Engineering a nanobody against an EfeO-type cupredoxin-like domain

A loop methionine, with its long, flexible, nonpolar side chain, is the most distinctive residue of the site considered here. It belongs to a bacterial EfeO-type cupredoxin-like domain-containing protein, and the binder is a 122-residue nanobody. Nothing here has been assayed: all structures and effects on binding are a model's predictions.

Target sequence: MFNAIFVGMILSVAHAAPGPTTTETRHRVDLFATERGFEPDRIDVRRGEPIRLVVTRTTDKTCATAIVIKDLGIKRALPLNRPVVIDFTPTKTGELTYSCGMKMIGGVLLVQ

Starting nanobody: QVQLQESGGGLVQAGGSLRLSCTTSGFTFSKYAGSWFRQAPGEEREFVGAISADDDETYYADSVKGRFTISRDNAKNTFYLQMNSLKTEDTAVYYCAALRFSDDGGKIYDYWGQGTQVTVSS

This is the structural model for those sequences.
């Protein structure tokens, strides 16, 4: 009669638990560095709103190997096809610009 | 009137070198990044490299890094693309551009040349 060789492999497969969910709901904004520049090039948010900006460079044919948000003192490298998370809460109304490090391309984050 | 004019394109054998020039007029070039793009038949225009407005930094697409060099001469309102170790895959129309992203209002100002053909033969 056949051995029970088929049966023993299933019990050790645990799904990896999802990573911890933050207890705070953040307004997620997806931002892409593409061959055409940053997409979108305009983001509307509200003062005091917790923001999760998720930035992904999707091409190696852009100057945007980093994102700079000068008024927030933020500079983050953007590795190819790897999302970069920037969490912030805007405290002043007005325009915040985001750009590549060479100031060739960018967009506006409008805080209302 | 604003003009950007490429020169130095032509036919070159693989492994050879070519130097492109972009001569600018009608605007304050020193405030702009100087950039090179290329477009092969049937493909989208792609970024090749750039030199910053403050002359200290250059950036290159991975496909040309180590082979291509960008420089600028603000006194001549000109910037250059030195292309070494050319491959048949480098065959394209090459465009120069002057680009500036303004902090004031977040606008992109851009001026473009008309393109120059580079053909790399095996």
């Amino acid at each position: 009669m056949f051995n029970a060789i088929f049966v023993g492999m299933i019990l050790s497969v645990a799904h990896a638990a999802p990573g911890p969910t933050t207890t705070e709901t953040r307004h997620r904004v997806d931002l892409f560095a593409t061959e055409r520049g940053f997409e979108p090039d305009r983001i509307d948010v509200r003062r005091g709103e917790p923001i999760r900006l998720v930035v992904t460079r999707t091409t190696d044919k852009t100057c945007a190997t980093a994102i700079v948000i000068k008024d927030l003192g933020i500079k983050r490298a953007l590795p190819l096809n790897r999302p970069v998370v920037i969490d912030f809460t805007p405290t002043k109304t007005g325009e915040l610009t985001y750009s590549c490090g060479m100031k060739m391309i960018g967009g506006v984050l409008l805080v209302q | 009137q604003v003009q950007l004019q490429e020169s130095g394109g032509g036919l070159v054998q693989a492994g050879g070198s070519l130097r492109l020039s972009c001569t600018t007029s009608g605007f304050t070039f020193s405030k702009y990044a100087g950039s090179w793009f290329r477009q092969a038949p049937g493909e989208e225009r792609e970024f090749v490299g750039a030199i910053s407005a403050d002359d200290d930094e250059t950036y290159y697409a991975d496909s040309v890094k180590g082979r291509f060099t960008i420089s600028r001469d603000n006194a001549k309102n000109t910037f250059y693309l030195q292309m070494n170790s050319l491959k048949t895959e480098d065959t394209a129309v090459y465009y120069c551009a002057a680009l500036r992203f303004s902090d004031d209002g977040g606008k992109i100002y851009d001026y473009w040349g008309q393109g120059t053909q580079v053909t790399v033969s095996s």

Numbering runs sequentially along each chain and follows no antibody scheme. The methionine is target Met104, and all three binding loops of the nanobody meet it, through Ala33 in CDR1, Ala50 in CDR2, and Leu99 and Phe101 in CDR3. Each candidate is made from, and compared with, the best design so far, called the reference.

Candidate 1. Lysine goes in place of Ile108, a CDR3 residue that only grazes target Met104, Ile105 and Gly106. In silico, the replacement should raise affinity for the target. Lys108 forms a salt bridge with target Asp41, and binder Asp62 comes to rest against target Asp60. Trading a marginal nonpolar contact for a charge pair probably explains the gain, and this candidate becomes the reference.

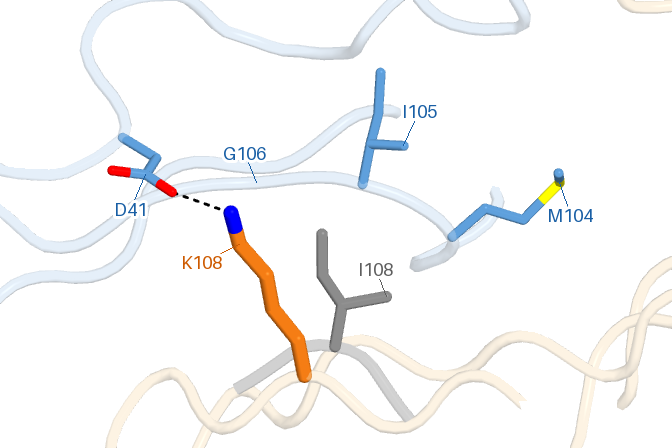
Lysine (orange) in place of binder Ile108 (gray), with target Asp41, Met104, Ile105 and Gly106 in blue. In every panel, a dashed line is a polar contact in that particular model; the text follows the consensus of the predictions, so the two can differ.

Candidate 2. Asparagine goes in place of Gly106 in CDR3, which lightly touches target Thr97 and Val108. The variant is predicted to bind far less tightly than the reference. No reliable arrangement of the complex emerges. The loop may need a backbone shape that glycine adopts easily, or may lack room for a side chain, and Gly106 stays.

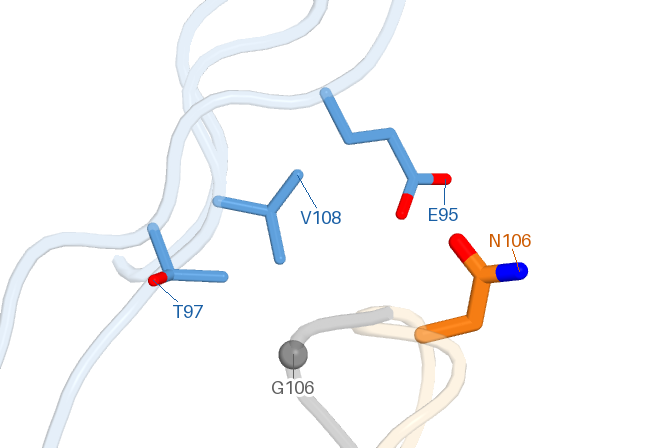
Asparagine in place of binder Gly106, laid onto the reference pose, with target Glu95, Thr97 and Val108.

Candidate 3. Arginine goes in place of Ser52 in CDR2, which just reaches target Met102. When binding is computed, the variant holds the target about as strongly as the reference. Arg52 lies against target Met102 and hydrogen-bonds to the backbone of target Gly101, but binder Ala50 loses its own contact with that methionine. Gains and losses may cancel, and the reference is unchanged.

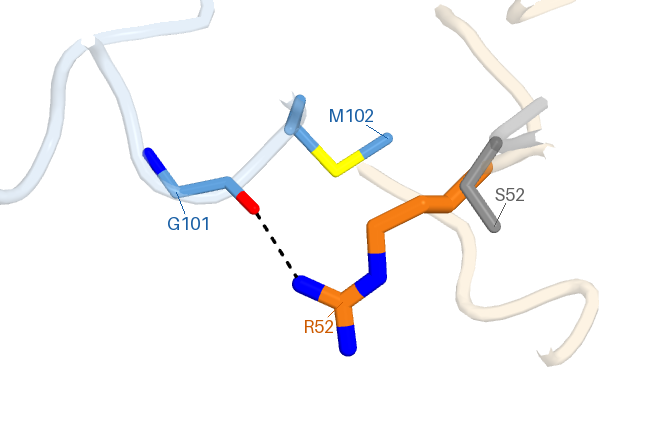
Arginine in place of binder Ser52, with target Gly101 and Met102.

Candidate 4. Lysine goes in place of Gly105 in CDR3, which brushes target Glu95 and Val108. The modelled variant associates less readily than the reference and is set aside. Lys105 makes only faint contact with target Glu95 and forms no salt bridge. An opposite charge nearby seems insufficient to hold this flexible side chain in a useful position.

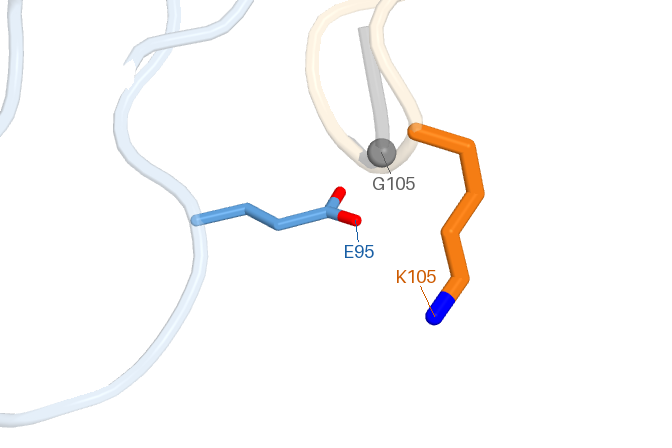
Lysine in place of binder Gly105, with target Glu95.

Candidate 5. Tyrosine goes in place of the same Gly105, at the fringe of target Glu95 and Val108. In the prediction this looks like a worse binder than the reference, so glycine remains. Tyr105 scarcely meets target Glu95, which suggests that the ring adds bulk without finding a surface to cover.

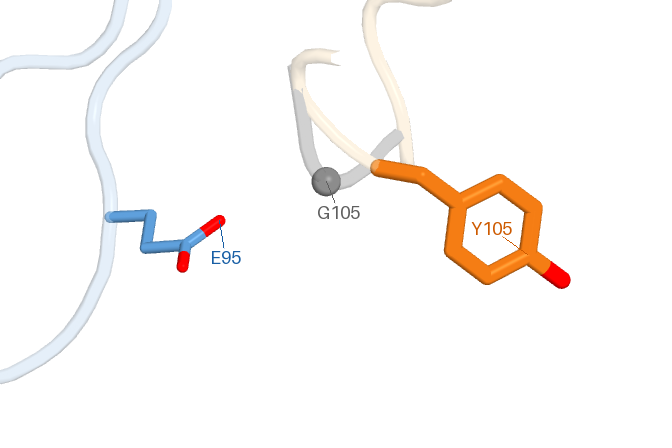
Tyrosine in place of binder Gly105, with target Glu95.

Candidate 6. Phenylalanine goes in place of Ser35 in CDR1, and leucine in place of Tyr59 in CDR2. Ser35 grazes target Met104, while Tyr59 lies against target Thr62, Cys63 and Thr65 and hydrogen-bonds to the backbone of the first. In silico, the pair should lower affinity sharply. The nanobody cannot be placed with confidence, and this candidate alone cannot show which replacement is responsible. Neither is kept.

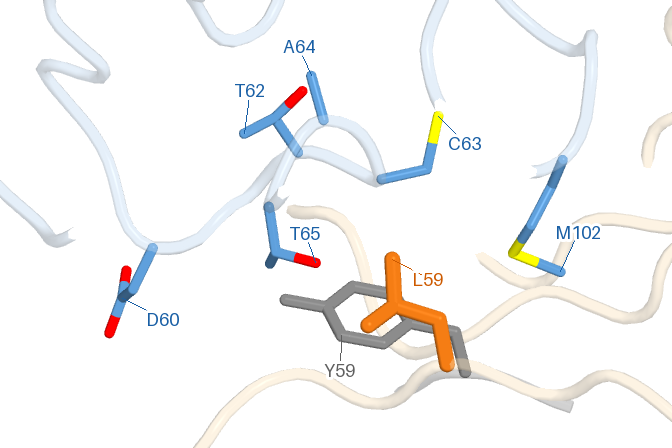
Leucine in place of binder Tyr59, with target Asp60, Thr62, Cys63 and Thr65.

Candidate 7. Phenylalanine in place of Ser35, at the edge of target Met104, is now the only replacement. The variant is expected to bind far less tightly than the reference and is dropped. Again there is no dependable pose, perhaps because the ring crowds the space around the methionine or disturbs the nanobody's own packing. Phenylalanine is thus enough to cause a large loss, and the effect of leucine at binder position 59 remains unknown.

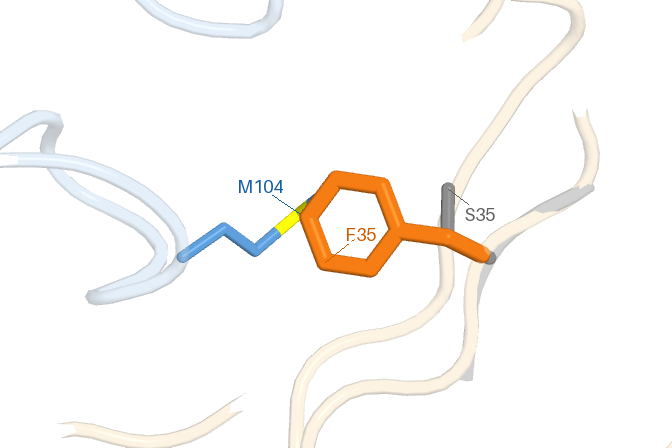
Phenylalanine in place of binder Ser35, laid onto the reference pose, with target Met104.

Candidate 8. Threonine goes in place of Gly105, the CDR3 residue that skims target Glu95 and Val108. Computed binding is far stronger than that of the reference. Thr105 itself hardly touches target Glu95, but its neighbours gain contacts. Binder Asp103 settles against target Lys70, binder Asp104 forms a salt bridge with the same lysine, and binder Lys108 hydrogen-bonds to the backbone of target Gly106. Threonine is small and branches close to the backbone, so it may steady a useful loop shape in a way that glycine, lysine and tyrosine do not. This candidate becomes the reference.

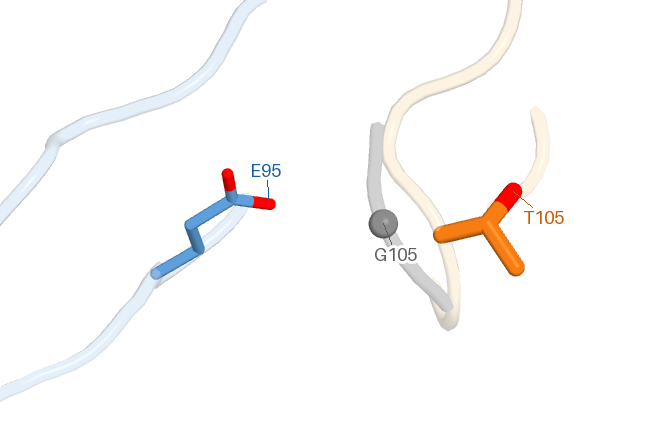
Threonine in place of binder Gly105, with target Glu95.

Candidate 9. Glycine goes in place of Ser35, beside target Met104, and glutamate in place of Phe101 in CDR3. Phe101 covers target Thr97, Ser99, Ile105, Gly106 and Gly107, and shares a backbone hydrogen bond with target Lys103. The variant is predicted to associate far less readily than the reference and is discarded. No convincing complex is found. Exchanging a broad ring for a charge that is costly to bury is a plausible cause, although the glycine may also contribute.

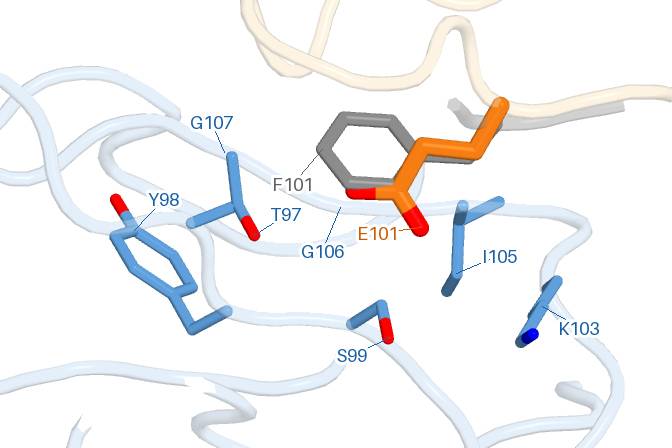
Glutamate in place of binder Phe101, laid onto the reference pose, with target Thr97, Ser99, Lys103 and Ile105 to Gly107.

Candidate 10. Lysine goes in place of Leu99, and glutamate in place of Asp110, both in CDR3. Leu99 rests on target Met104, whereas Asp110 has no lasting contact with the target. As modelled, the variant looks like a better binder than the reference. Lys99 still rests on the methionine, presumably through its hydrocarbon stem, and Glu110 also lacks a steady partner. The contacts do not explain the gain, and neither replacement can take sole credit. Both pass into the new reference.

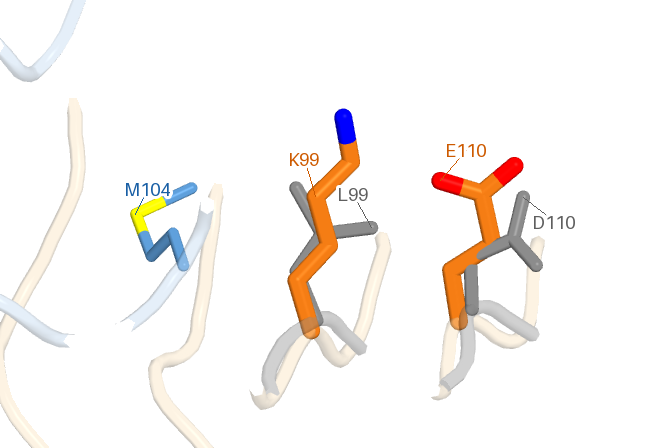
Lysine in place of binder Leu99 and glutamate in place of binder Asp110, with target Met104.

Candidate 11. Aspartate goes in place of Lys99, which lies against target Met104. In silico, this should greatly lower affinity, so lysine stays. The position of the nanobody becomes uncertain. Aspartate has little hydrocarbon to offer the methionine and probably brings its negative charge into unfavorable surroundings.

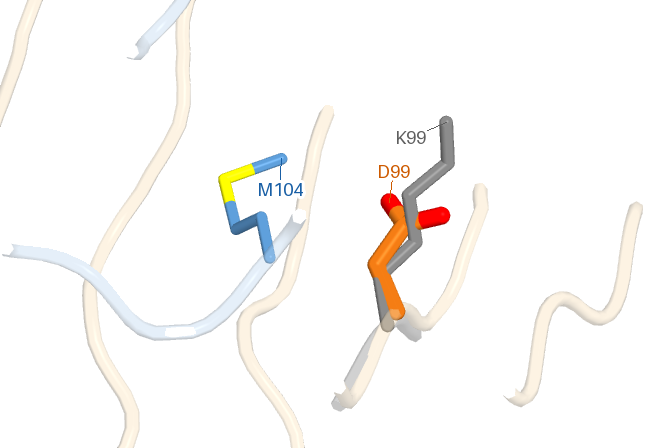
Aspartate in place of binder Lys99, with target Met104.

Candidate 12. Glutamate goes in place of Lys99, at the same contact with target Met104. By prediction, the variant should bind far less tightly than the reference, and it is not kept. Glu99 preserves the methionine contact, and binder Asp54 gains a salt bridge with target Lys103, while binder Asp62 loses a backbone hydrogen bond to target Asp60. Since leucine and lysine are both accommodated and both acids fare badly, negative charge seems a likelier difficulty than reach.

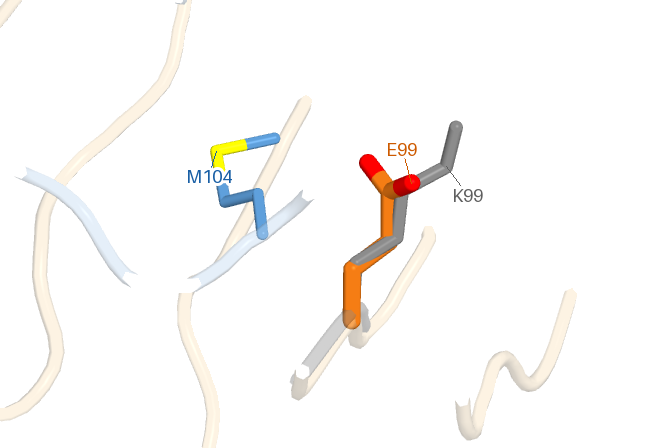
Glutamate in place of binder Lys99, with target Met104.

Candidate 13. Leucine goes in place of Lys99, which contacts target Met104, and isoleucine in place of Lys108, which pairs with target Asp41. With these two starting residues restored, computed binding is far weaker than that of the reference. Leu99 meets the methionine and Ile108 leans on target Ile105, but the salt bridge is gone, as are the hydrogen bonds from binder Tyr59 and Asp62 to target Asp60. The loss fits the value of Lys108 seen in candidate 1, though the share due to position 99 is unresolved. Both lysines stay.

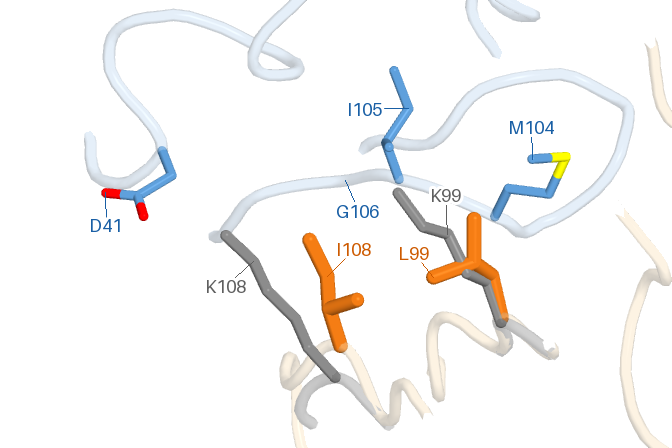
Isoleucine in place of binder Lys108 and leucine in place of binder Lys99, with target Asp41, Met104, Ile105 and Gly106.

Candidate 14. Tyrosine goes in place of Asp104, and aspartate in place of Glu110, both in CDR3. Asp104 forms a salt bridge with target Lys70, and Glu110 has no regular target partner. The variant is expected to associate far less readily than the reference and is set aside. It yields no trustworthy pose. Loss of the charge pair is a reasonable explanation, but the two replacements are not tested separately.

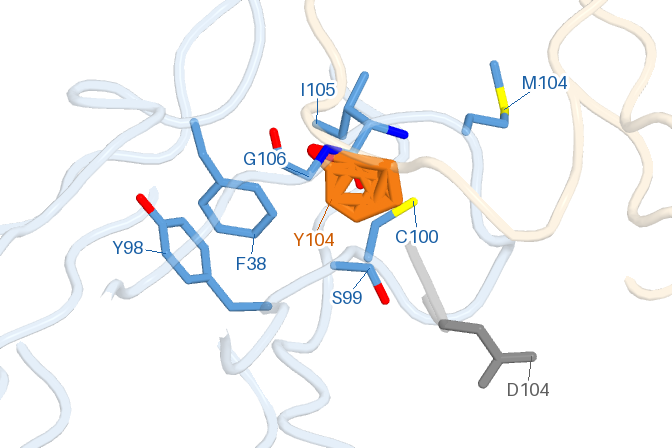
Tyrosine in place of binder Asp104, laid onto the reference pose, with target Phe38, Tyr98 to Cys100 and Met104 to Gly106.

Candidate 15. Tryptophan goes in place of Ala53 in CDR2, and glutamate in place of Asp103 in CDR3. Ala53 makes no steady contact, while Asp103 forms salt bridges with target Lys70 and Lys103 and a backbone hydrogen bond to target Thr97. In the model this looks like a far worse binder than the reference, which stands. Trp53 lies against target Lys103, and Glu103 keeps the hydrogen bond and touches both lysines but forms neither salt bridge. The longer acid may misplace its charge, or the large ring may interfere.

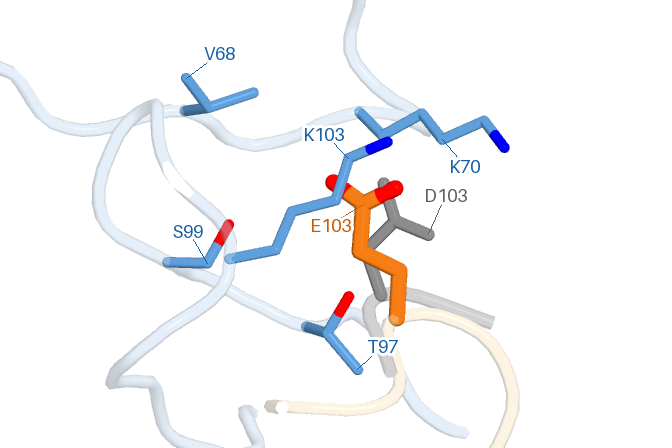
Glutamate in place of binder Asp103, with target Lys70, Thr97, Ser99 and Lys103.

Candidate 16. Asparagine goes in place of Asp103, the binder's link to both target Lys70 and target Lys103. In silico, the replacement should lower affinity. Asn103 hydrogen-bonds to target Thr97 and Ser99 but loses both salt bridges, although binder Asp54 now pairs with target Lys103. Because asparagine is close to aspartate in size and shape, the missing charge is the likely cause. Aspartate is retained.

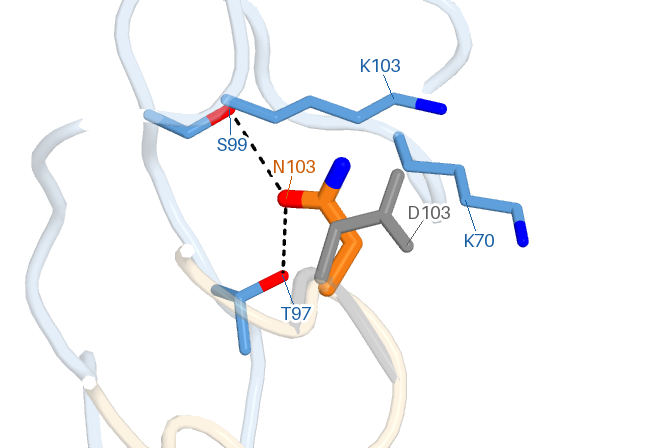
Asparagine in place of binder Asp103, with target Lys70, Thr97, Ser99 and Lys103.

Candidate 17. Histidine goes in place of Ser102, a CDR3 residue in slight contact with target Thr97. The variant is predicted to bind less tightly than the reference, and serine stays. His102 touches the same threonine just as lightly, so the contacts offer no explanation.

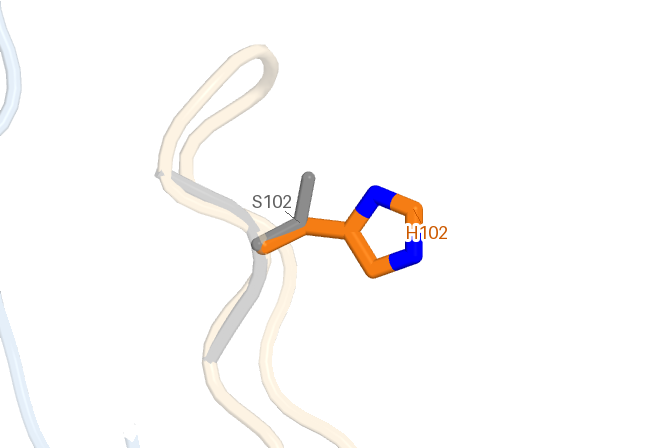
Histidine in place of binder Ser102, with no target residue near enough to be drawn.

The best design overall is candidate 10. It carries lysine in place of Leu99, threonine in place of Gly105, lysine in place of Ile108 and glutamate in place of Asp110. Its interface is modelled with confidence, and its predicted binding is far better than that of the starting nanobody.

Final nanobody: QVQLQESGGGLVQAGGSLRLSCTTSGFTFSKYAGSWFRQAPGEEREFVGAISADDDETYYADSVKGRFTISRDNAKNTFYLQMNSLKTEDTAVYYCAAKRFSDDTGKKYEYWGQGTQVTVSS

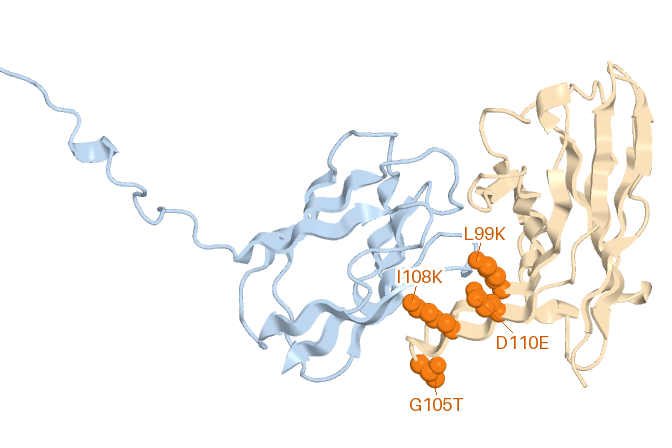
The whole final complex, with the target in pale blue, the binder in pale orange and the side chains that differ from the start as orange spheres.

The predictions favor a binder that surrounds target Met104 with Ala33, Ala50 and a side chain with ample hydrocarbon at position 99, lysine in the best design. Binder Phe101 spreads its ring over the adjoining target strands and loop, while binder Glu46, Phe47, Tyr59 and Asp62 meet the target loop from Asp60 to Thr65, although none of these five is tested alone. Matched charges complete the interface: binder Lys108 for target Asp41, binder Asp103 for target Lys70 and Lys103, and binder Asp104 for target Lys70. Within CDR3, the predictions also favor compact residues that hardly touch the target, namely Ser102, Thr105 and Gly106.

On the binder, they argue against an acid at 99, phenylalanine at 35, histidine at 102, a neutral amide at 103 or 106, and long or bulky side chains at 105. Glutamate at 101 or 103, tyrosine at 104 and tryptophan at 53 also call for caution, though the evidence against them comes only from paired replacements.